# Design review of a minibinder against CadR

Target, CadR: MRRNPMRIGQLAQSVGVDTQTIRFYERQGLLPPPGRQENGYRVYTEKHVERLAFIRRCRILDLSLAEIHELKRYQDDPHQSCTAVNALLDDHISHVRSQITALQALEKQLVSLRARCNDDREVEACGVLAGISEGSMHQQ

Starting binder: MSKSLEYVLKQFVGTNAPFGSLFAQLIKELKEGPTDEVKSDFRFAMNQYKDFLEKTFPEIERLLNE

Folding the sequences together gives this model.
Amino acid sequence: MRRNPMRIGQLAQSVGVDTQTIRFYERQGLLPPPGRQENGYRVYTEKHVERLAFIRRCRILDLSLAEIHELKRYQDDPHQSCTAVNALLDDHISHVRSQITALQALEKQLVSLRARCNDDREVEACGVLAGISEGSMHQQ
Amino acid sequence: MSKSLEYVLKQFVGTNAPFGSLFAQLIKELKEGPTDEVKSDFRFAMNQYKDFLEKTFPEIERLLNE
């Protein structure tokens, strides 16, 4: 694969992130240090594109910076077993499921509150406001 | 301790350490020469850390109360 040196603005456009985000990941050690031109400008390569795209995909999956740091260690050693990577992902899936359960409980509470008033009444007769005041939301 | 709380606390601890290192680096650079670039990077890092805490603290609070 041919290397195509680029400046930070070109790297940002090629992956779809802003330049401050690139510098943030660079300072975090998630990107390799850039090269420098004689004039001092940072020079990035295809390896930076590949690493930045990997980080971006991890963030879309809602992986934490700590998890991305851990995955980077395994990506740098292609002979390692995938067991630890699979465990990391399994833990993340379990966490996402826990969040879904919490949101479903909240949805149920809101639906129950809304069902307390089905017409246009004065505020004094409003079942929603009464329900909030009483703390009659369904709790798990 | 629940599995969910253990997971979130592990992510919290694991994310704080890199932020600590980042701020130490930026403070050193500010001492050497507070250029507009270094100041901008510091503000960006502050906002990233703020966003992380704002997402994470309510989740920890919820799980502590389970």

All structures and binding effects described here were predicted by computation, and none was measured.

## Polar contacts along the two helices

After Gln11→Arg + Glu29→Ile, the binder was predicted to bind far more loosely than the starting design, which served as the first reference. In helix 1, Gln11 had hydrogen-bonded to target Ser64 and rested against target Glu67, while Glu29 had formed a salt bridge with target Arg27. The variant could not be placed reliably on the target. Losing the charge pair may have hurt, but the two mutations were not separated.

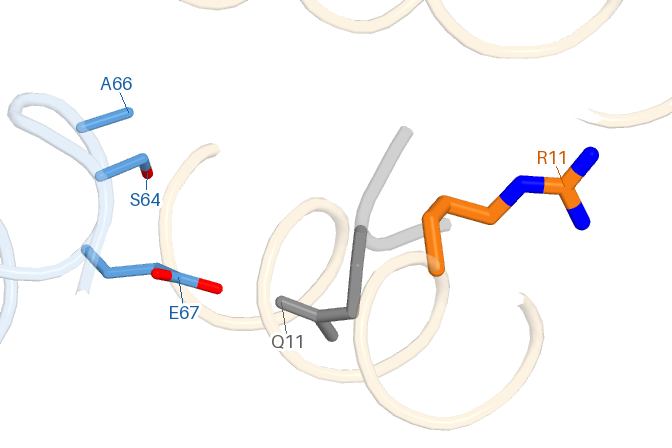
Gln11→Arg near target Ser64, Ala66 and Glu67, with the old side chain gray, the new one orange and target residues blue. These views use one predicted model apiece and draw its polar contacts as dashes; the text counts only contacts that most of the models share.

The Tyr7→Phe variant was predicted to bind on par with the reference and was not kept. Tyr7, in helix 1, had hydrogen-bonded to target Glu67 and His92. Phenylalanine lost those bonds and the packing on Glu67 but still lay against target Asp91, His92 and His95, suggesting that the ring mattered more than its hydroxyl.

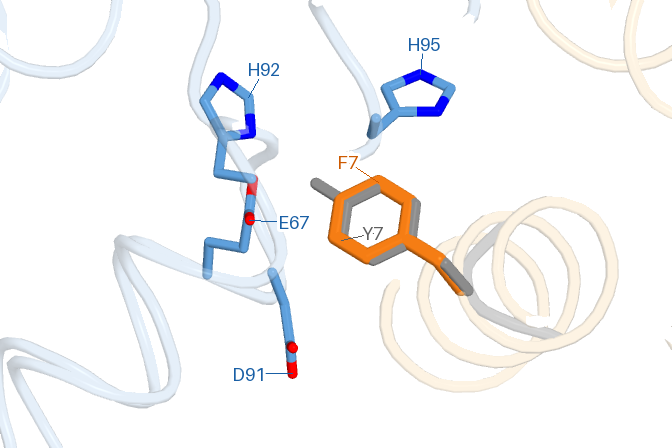
Tyr7→Phe beside target Glu67, Asp91, His92 and His95.

For Gly14→Gln + Phe19→Trp + Asp41→Gln, the predicted binding outlook was negative. Gly14 had only grazed target Ala66, Phe19 had packed against target Phe24 and Leu65, and Asp41 in helix 2 had paired with target Arg23 and Arg27. No dependable model of the complex emerged, leaving both added bulk and lost charge as possible causes.

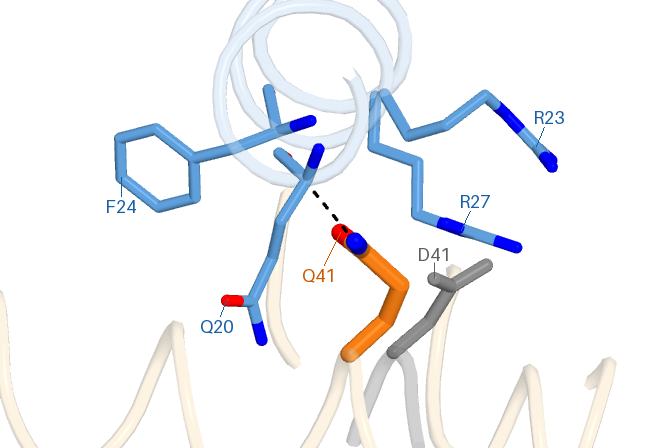
Asp41→Gln with target Gln20, Arg23, Phe24 and Arg27.

Introducing Phe44→Tyr into helix 2 left the predicted affinity about the same. The ring still covered target Gln20, Thr21 and Phe24 and added a hydrogen bond to Thr21. That bond may only have repaid the cost of taking a hydroxyl out of water, and phenylalanine stayed.

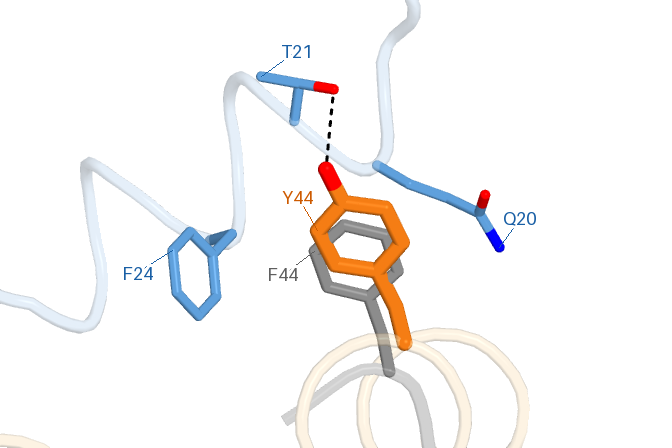
Phe44→Tyr against target Gln20, Thr21 and Phe24.

After Glu29→Asp + Gln48→His, the binder was predicted to bind as before, and neither mutation was kept. The shorter acid still reached target Arg27, and His48 in helix 2 leaned on target Phe24 as glutamine had. Other contacts shifted with no net effect: binder Leu22 gained target Gln28, for example, while binder Ser4 lost its bond to target Ser98.

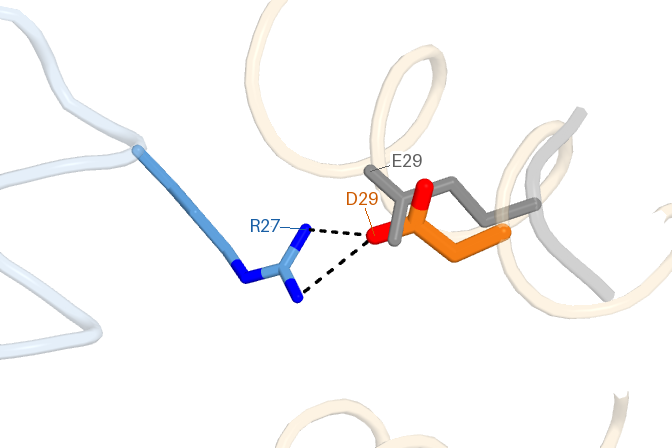
Glu29→Asp beside target Arg27.

The Val8→Ile variant was expected to match the reference in binding and was set aside. Either side chain at this helix 1 position only brushed target His95. Hydrogen bonds from binder Gln25 to target Arg27 and from binder Glu59 to target His95 disappeared, which suggested that they contributed little.

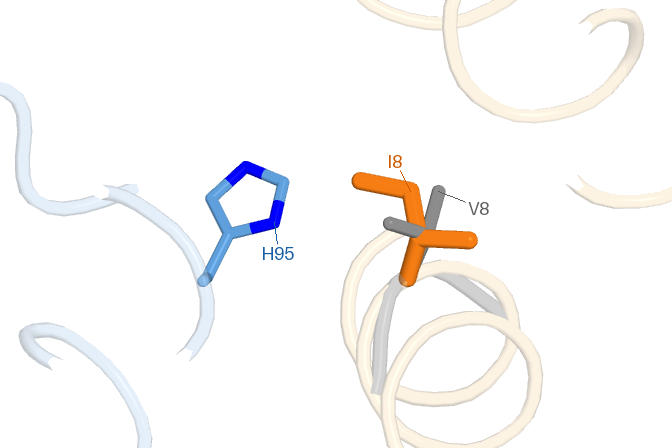
Val8→Ile near target His95.

## Target Phe24 and its neighboring arginines

For Phe19→Asp + Leu22→Arg, the computed binding outlook was strongly negative. Both helix 1 residues had packed against target Phe24, with Phe19 also reaching target Leu65 and Leu22 reaching target Arg27. The variant had no trustworthy bound arrangement. Charged groups are costly to bury on a hydrophobic patch, and the new arginine may also have been repelled by target Arg27.

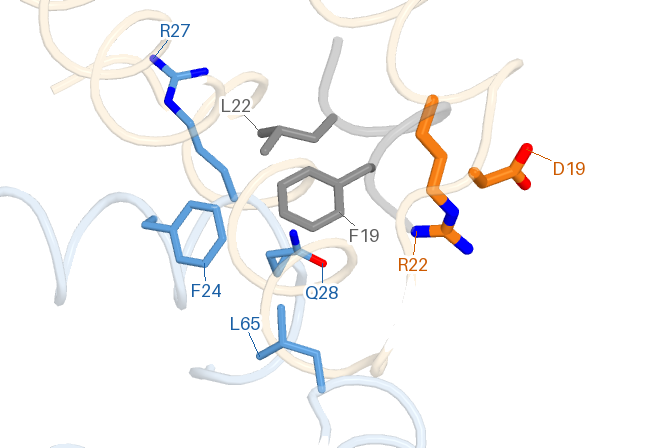
Phe19→Asp + Leu22→Arg, laid onto the reference pose, with target Phe24, Arg27, Gln28 and Leu65.

Introducing Asp41→Arg + Glu59→Ile into helix 2 sharply lowered the predicted affinity. Asp41 had formed salt bridges with target Arg23 and Arg27, and Glu59 had hydrogen-bonded to target His95 and Gln99. A positive charge facing those arginines was a plausible cause, although the new contacts could not be modelled reliably and neither mutation was tried alone.

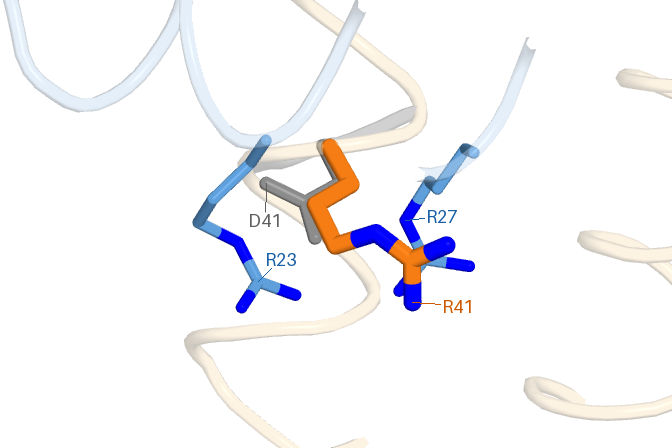
Asp41→Arg, laid onto the reference pose, with target Arg23 and Arg27.

## The surfaces around target Leu65 and His95

After Ser4→Glu + Thr15→Asp + Pro18→Leu, the binder was expected to bind tighter, and this variant became the reference. Glu4 lay against target Ser98, to which serine had hydrogen-bonded. Asp15 traded threonine's packing on target Leu65 for hydrogen bonds to the backbone of target Leu65 and Ala66. Leu18 extended proline's contact with target His69 to those same residues. Removing a proline may also have steadied helix 1, but the gain belonged to the set as a whole.

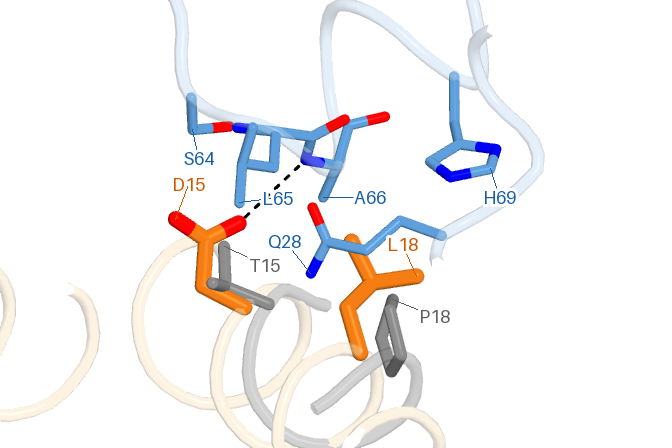
Thr15→Asp + Pro18→Leu with target Gln28, Ser64, Leu65, Ala66 and His69.

The Leu30→Met + Glu59→Met variant was predicted to bind more strongly than the reference and replaced it. Position 30, in helix 1, had no lasting target contact before or after. Met59 packed against target His95 in place of glutamate's hydrogen bond, and binder Glu4 now bonded to and rested on that histidine. Binder Ser40 also gained a backbone hydrogen bond to target Gln20. A better fit around the histidine could explain the gain, though an indirect effect of Met30 remained possible.

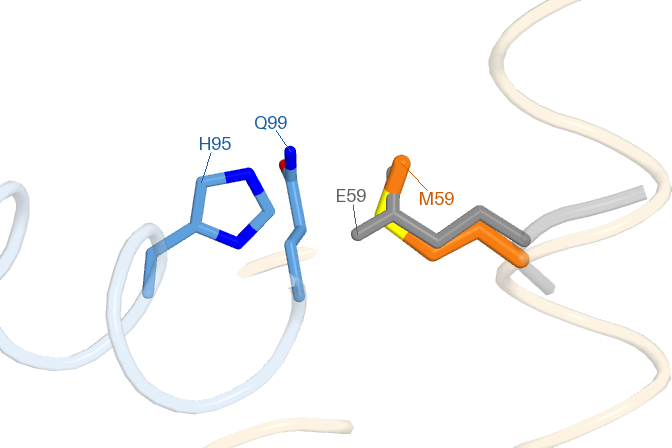
Glu59→Met beside target His95 and Gln99.

## Helix 1 against target Phe24 and Arg27

For Leu22→Ala, the predicted binding outlook was strongly positive, and the variant became the reference. Leucine had contacted target Phe24, Arg27 and Gln28, and alanine retained Phe24 and Arg27. Around it, binder Leu18 exchanged target Ala66 for Gln28, binder Asp41 gained a hydrogen bond to target Gln20, and binder Ala45 reached target Phe24. The leucine had probably acted as a wedge, whose removal let both helices settle closer.

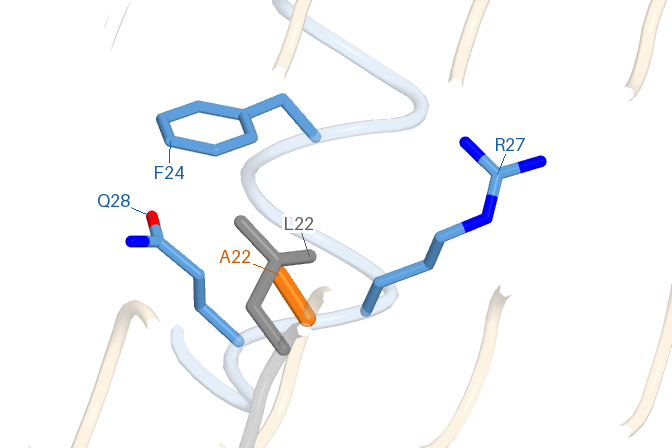
Leu22→Ala against target Phe24, Arg27 and Gln28.

Introducing Ala22→Gly kept the computed affinity about level. Glycine only skimmed target Arg27 and Gln28, while binder Tyr7 and Leu18 lost their packing on target His92 and Gln28, respectively. Small size therefore seemed more important here than the methyl group's own contacts. Alanine was retained.

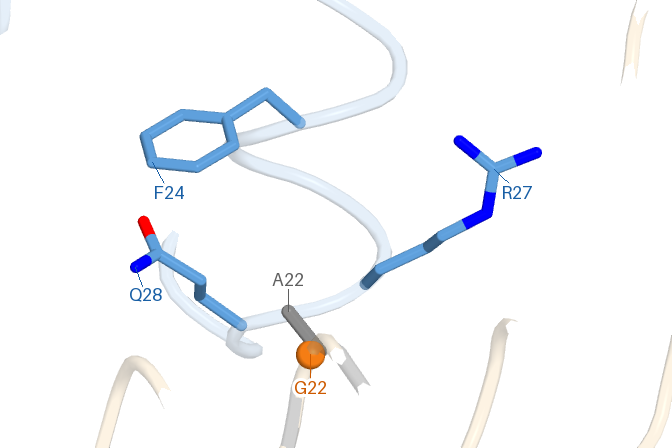
Ala22→Gly with target Phe24, Arg27 and Gln28.

After Phe19→Leu, the binder was predicted to bind more loosely. Both side chains touched target Phe24, so the contacts alone did not explain the loss. A broad aromatic ring may fit that partner better than a smaller, branched side chain.

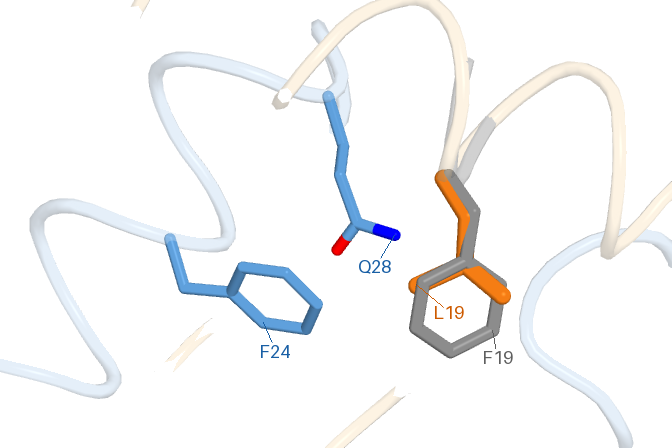
Phe19→Leu near target Phe24 and Gln28.

## Contacts with target His95, Ala66 and Asp62

The Glu4→Asp + Ser21→Met + Pro34→Gly variant was expected to bind on par with the reference and was not adopted. Asp4 kept the hydrogen bond to target His95 but gave up packing on it and on target Ser98. Position 21 in helix 1 stayed at the fringe of target Arg27 and Gln28, and loop position 34 made no steady contact in either form. Binder Asp15 gained packing on target Leu65.

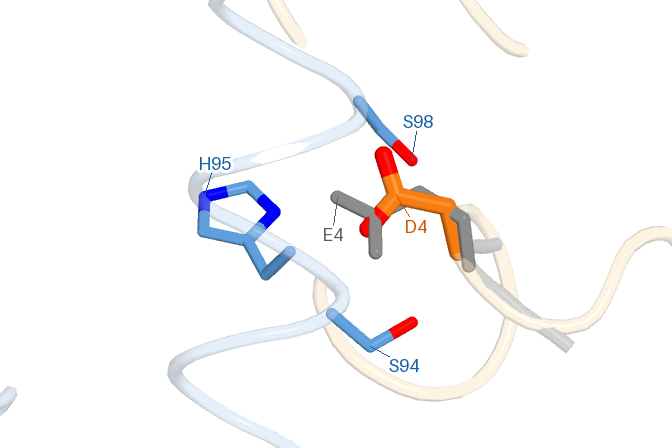
Glu4→Asp beside target Ser94, His95 and Ser98.

For Glu4→Gln + Asp15→Val + Lys55→Tyr, the modelled binding outlook was negative. Gln4 still touched target Ser98 but lost target His95, Val15 could not hydrogen-bond to the backbone of target Ala66, and Tyr55 in helix 2 gave up the salt bridge with target Asp62. A new bond from binder Ser21 to the backbone of target Arg27 apparently did not make up for these polar losses.

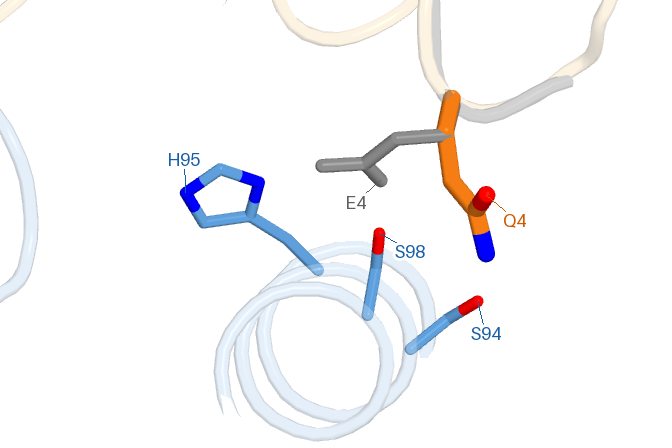
Glu4→Gln with target Ser94, His95 and Ser98.

Introducing Lys55→His preserved the predicted affinity, and the reference stayed as it was. Histidine lost the salt bridge with target Asp62 and found no stable partner. The bridge thus looked dispensable, which pointed to position 4, position 15 or the tyrosine itself as the trouble in the previous trial.

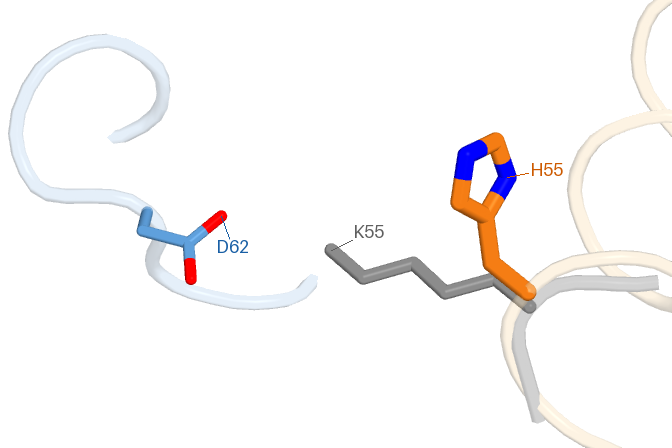
Lys55→His near target Asp62.

After Asp15→Ser + Ser21→Met + Met59→Glu, the binder was expected to bind more weakly. Ser15 kept the bond to the backbone of target Ala66, Met21 came to rest on target Gln28, and Glu59 went back from packing against target His95 to hydrogen-bonding with it. Because Met21 had appeared in a neutral combination, the lost charge at 15 or lost packing at 59 seemed likelier causes, though neither was isolated.

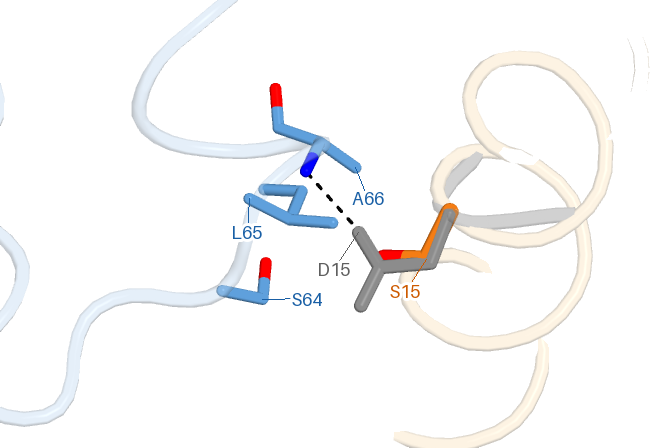
Asp15→Ser beside target Ser64, Leu65 and Ala66.

## The target helix from Gln20 to Gln28

The Phe44→Leu variant was predicted to bind far more weakly than the reference. Leucine still met target Gln20 and Phe24 but no longer reached target Thr21. Since tyrosine had been tolerated earlier, this site appeared to need an aromatic ring wide enough to span the patch.

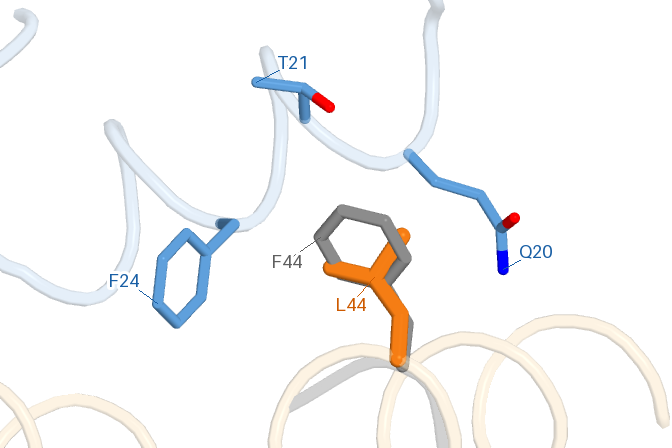
Phe44→Leu against target Gln20, Thr21 and Phe24.

For Ala22→Ile + Glu29→Asp + Glu37→Asp, the predicted binding outlook was strongly negative. Ile22 added contact with target Gln28, while binder Leu18 shifted from that residue back to target Ala66 and binder Asp41 lost its bond to target Gln20, as though the wedge had returned. Asp29 kept its salt bridge with target Arg27, but Asp37 in helix 2 lost those that glutamate had made with target Arg23 and Arg42. Bulk at 22, shorter reach at 37 or both could have been responsible.

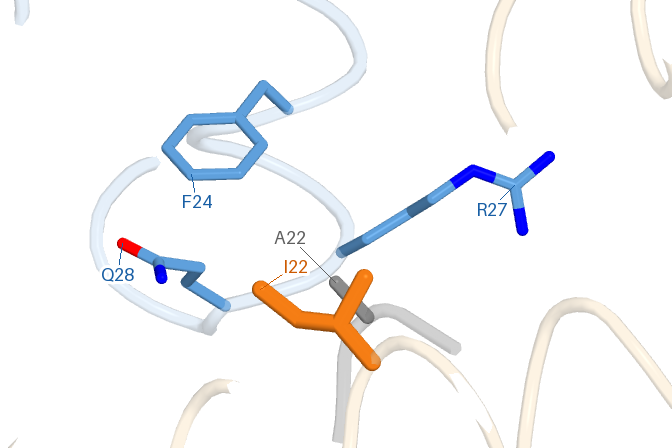
Ala22→Ile with target Phe24, Arg27 and Gln28.

## The whole interface

The best design overall was the reference established by Leu22→Ala. It carried Ser4→Glu + Thr15→Asp + Pro18→Leu + Leu22→Ala + Leu30→Met + Glu59→Met, had a confidently modelled interface, and was predicted to bind far better than the start.

Final binder: MSKELEYVLKQFVGDNALFGSAFAQLIKEMKEGPTDEVKSDFRFAMNQYKDFLEKTFPMIERLLNE

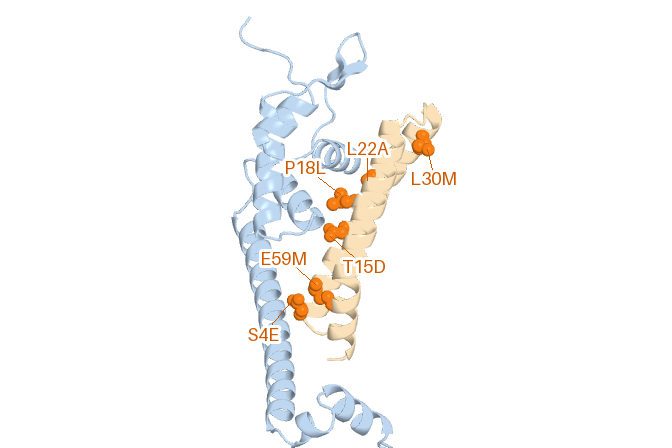
The final complex, with the target pale blue, the binder pale orange and side chains that differ from the start as orange spheres.

The predictions favored a close fit around target Phe24, and single mutations gave the clearest evidence for it: an aromatic ring at binder position 44, phenylalanine over leucine at 19, and a very small residue, alanine or glycine, at 22. They also favored acids facing target Arg23, Arg27 and Arg42, namely binder Asp41, Glu37 and either acid at 29, although that evidence came from combined mutations. With the same caution, they favored binder Asp15 against the backbone of target Ala66, Leu18 against target Leu65 and His69, and Met59 with an acid at 4 around target His95. Either tyrosine or phenylalanine served at position 7.

The predictions argued against bulk at binder position 22, leucine at 19 or 44 and, less certainly, charges on the hydrophobic patch or removal of the acids facing the arginines. An extra hydrogen bond from position 44 or a salt bridge from 55 made little difference to predicted binding, whereas making room at 22 brought a large gain.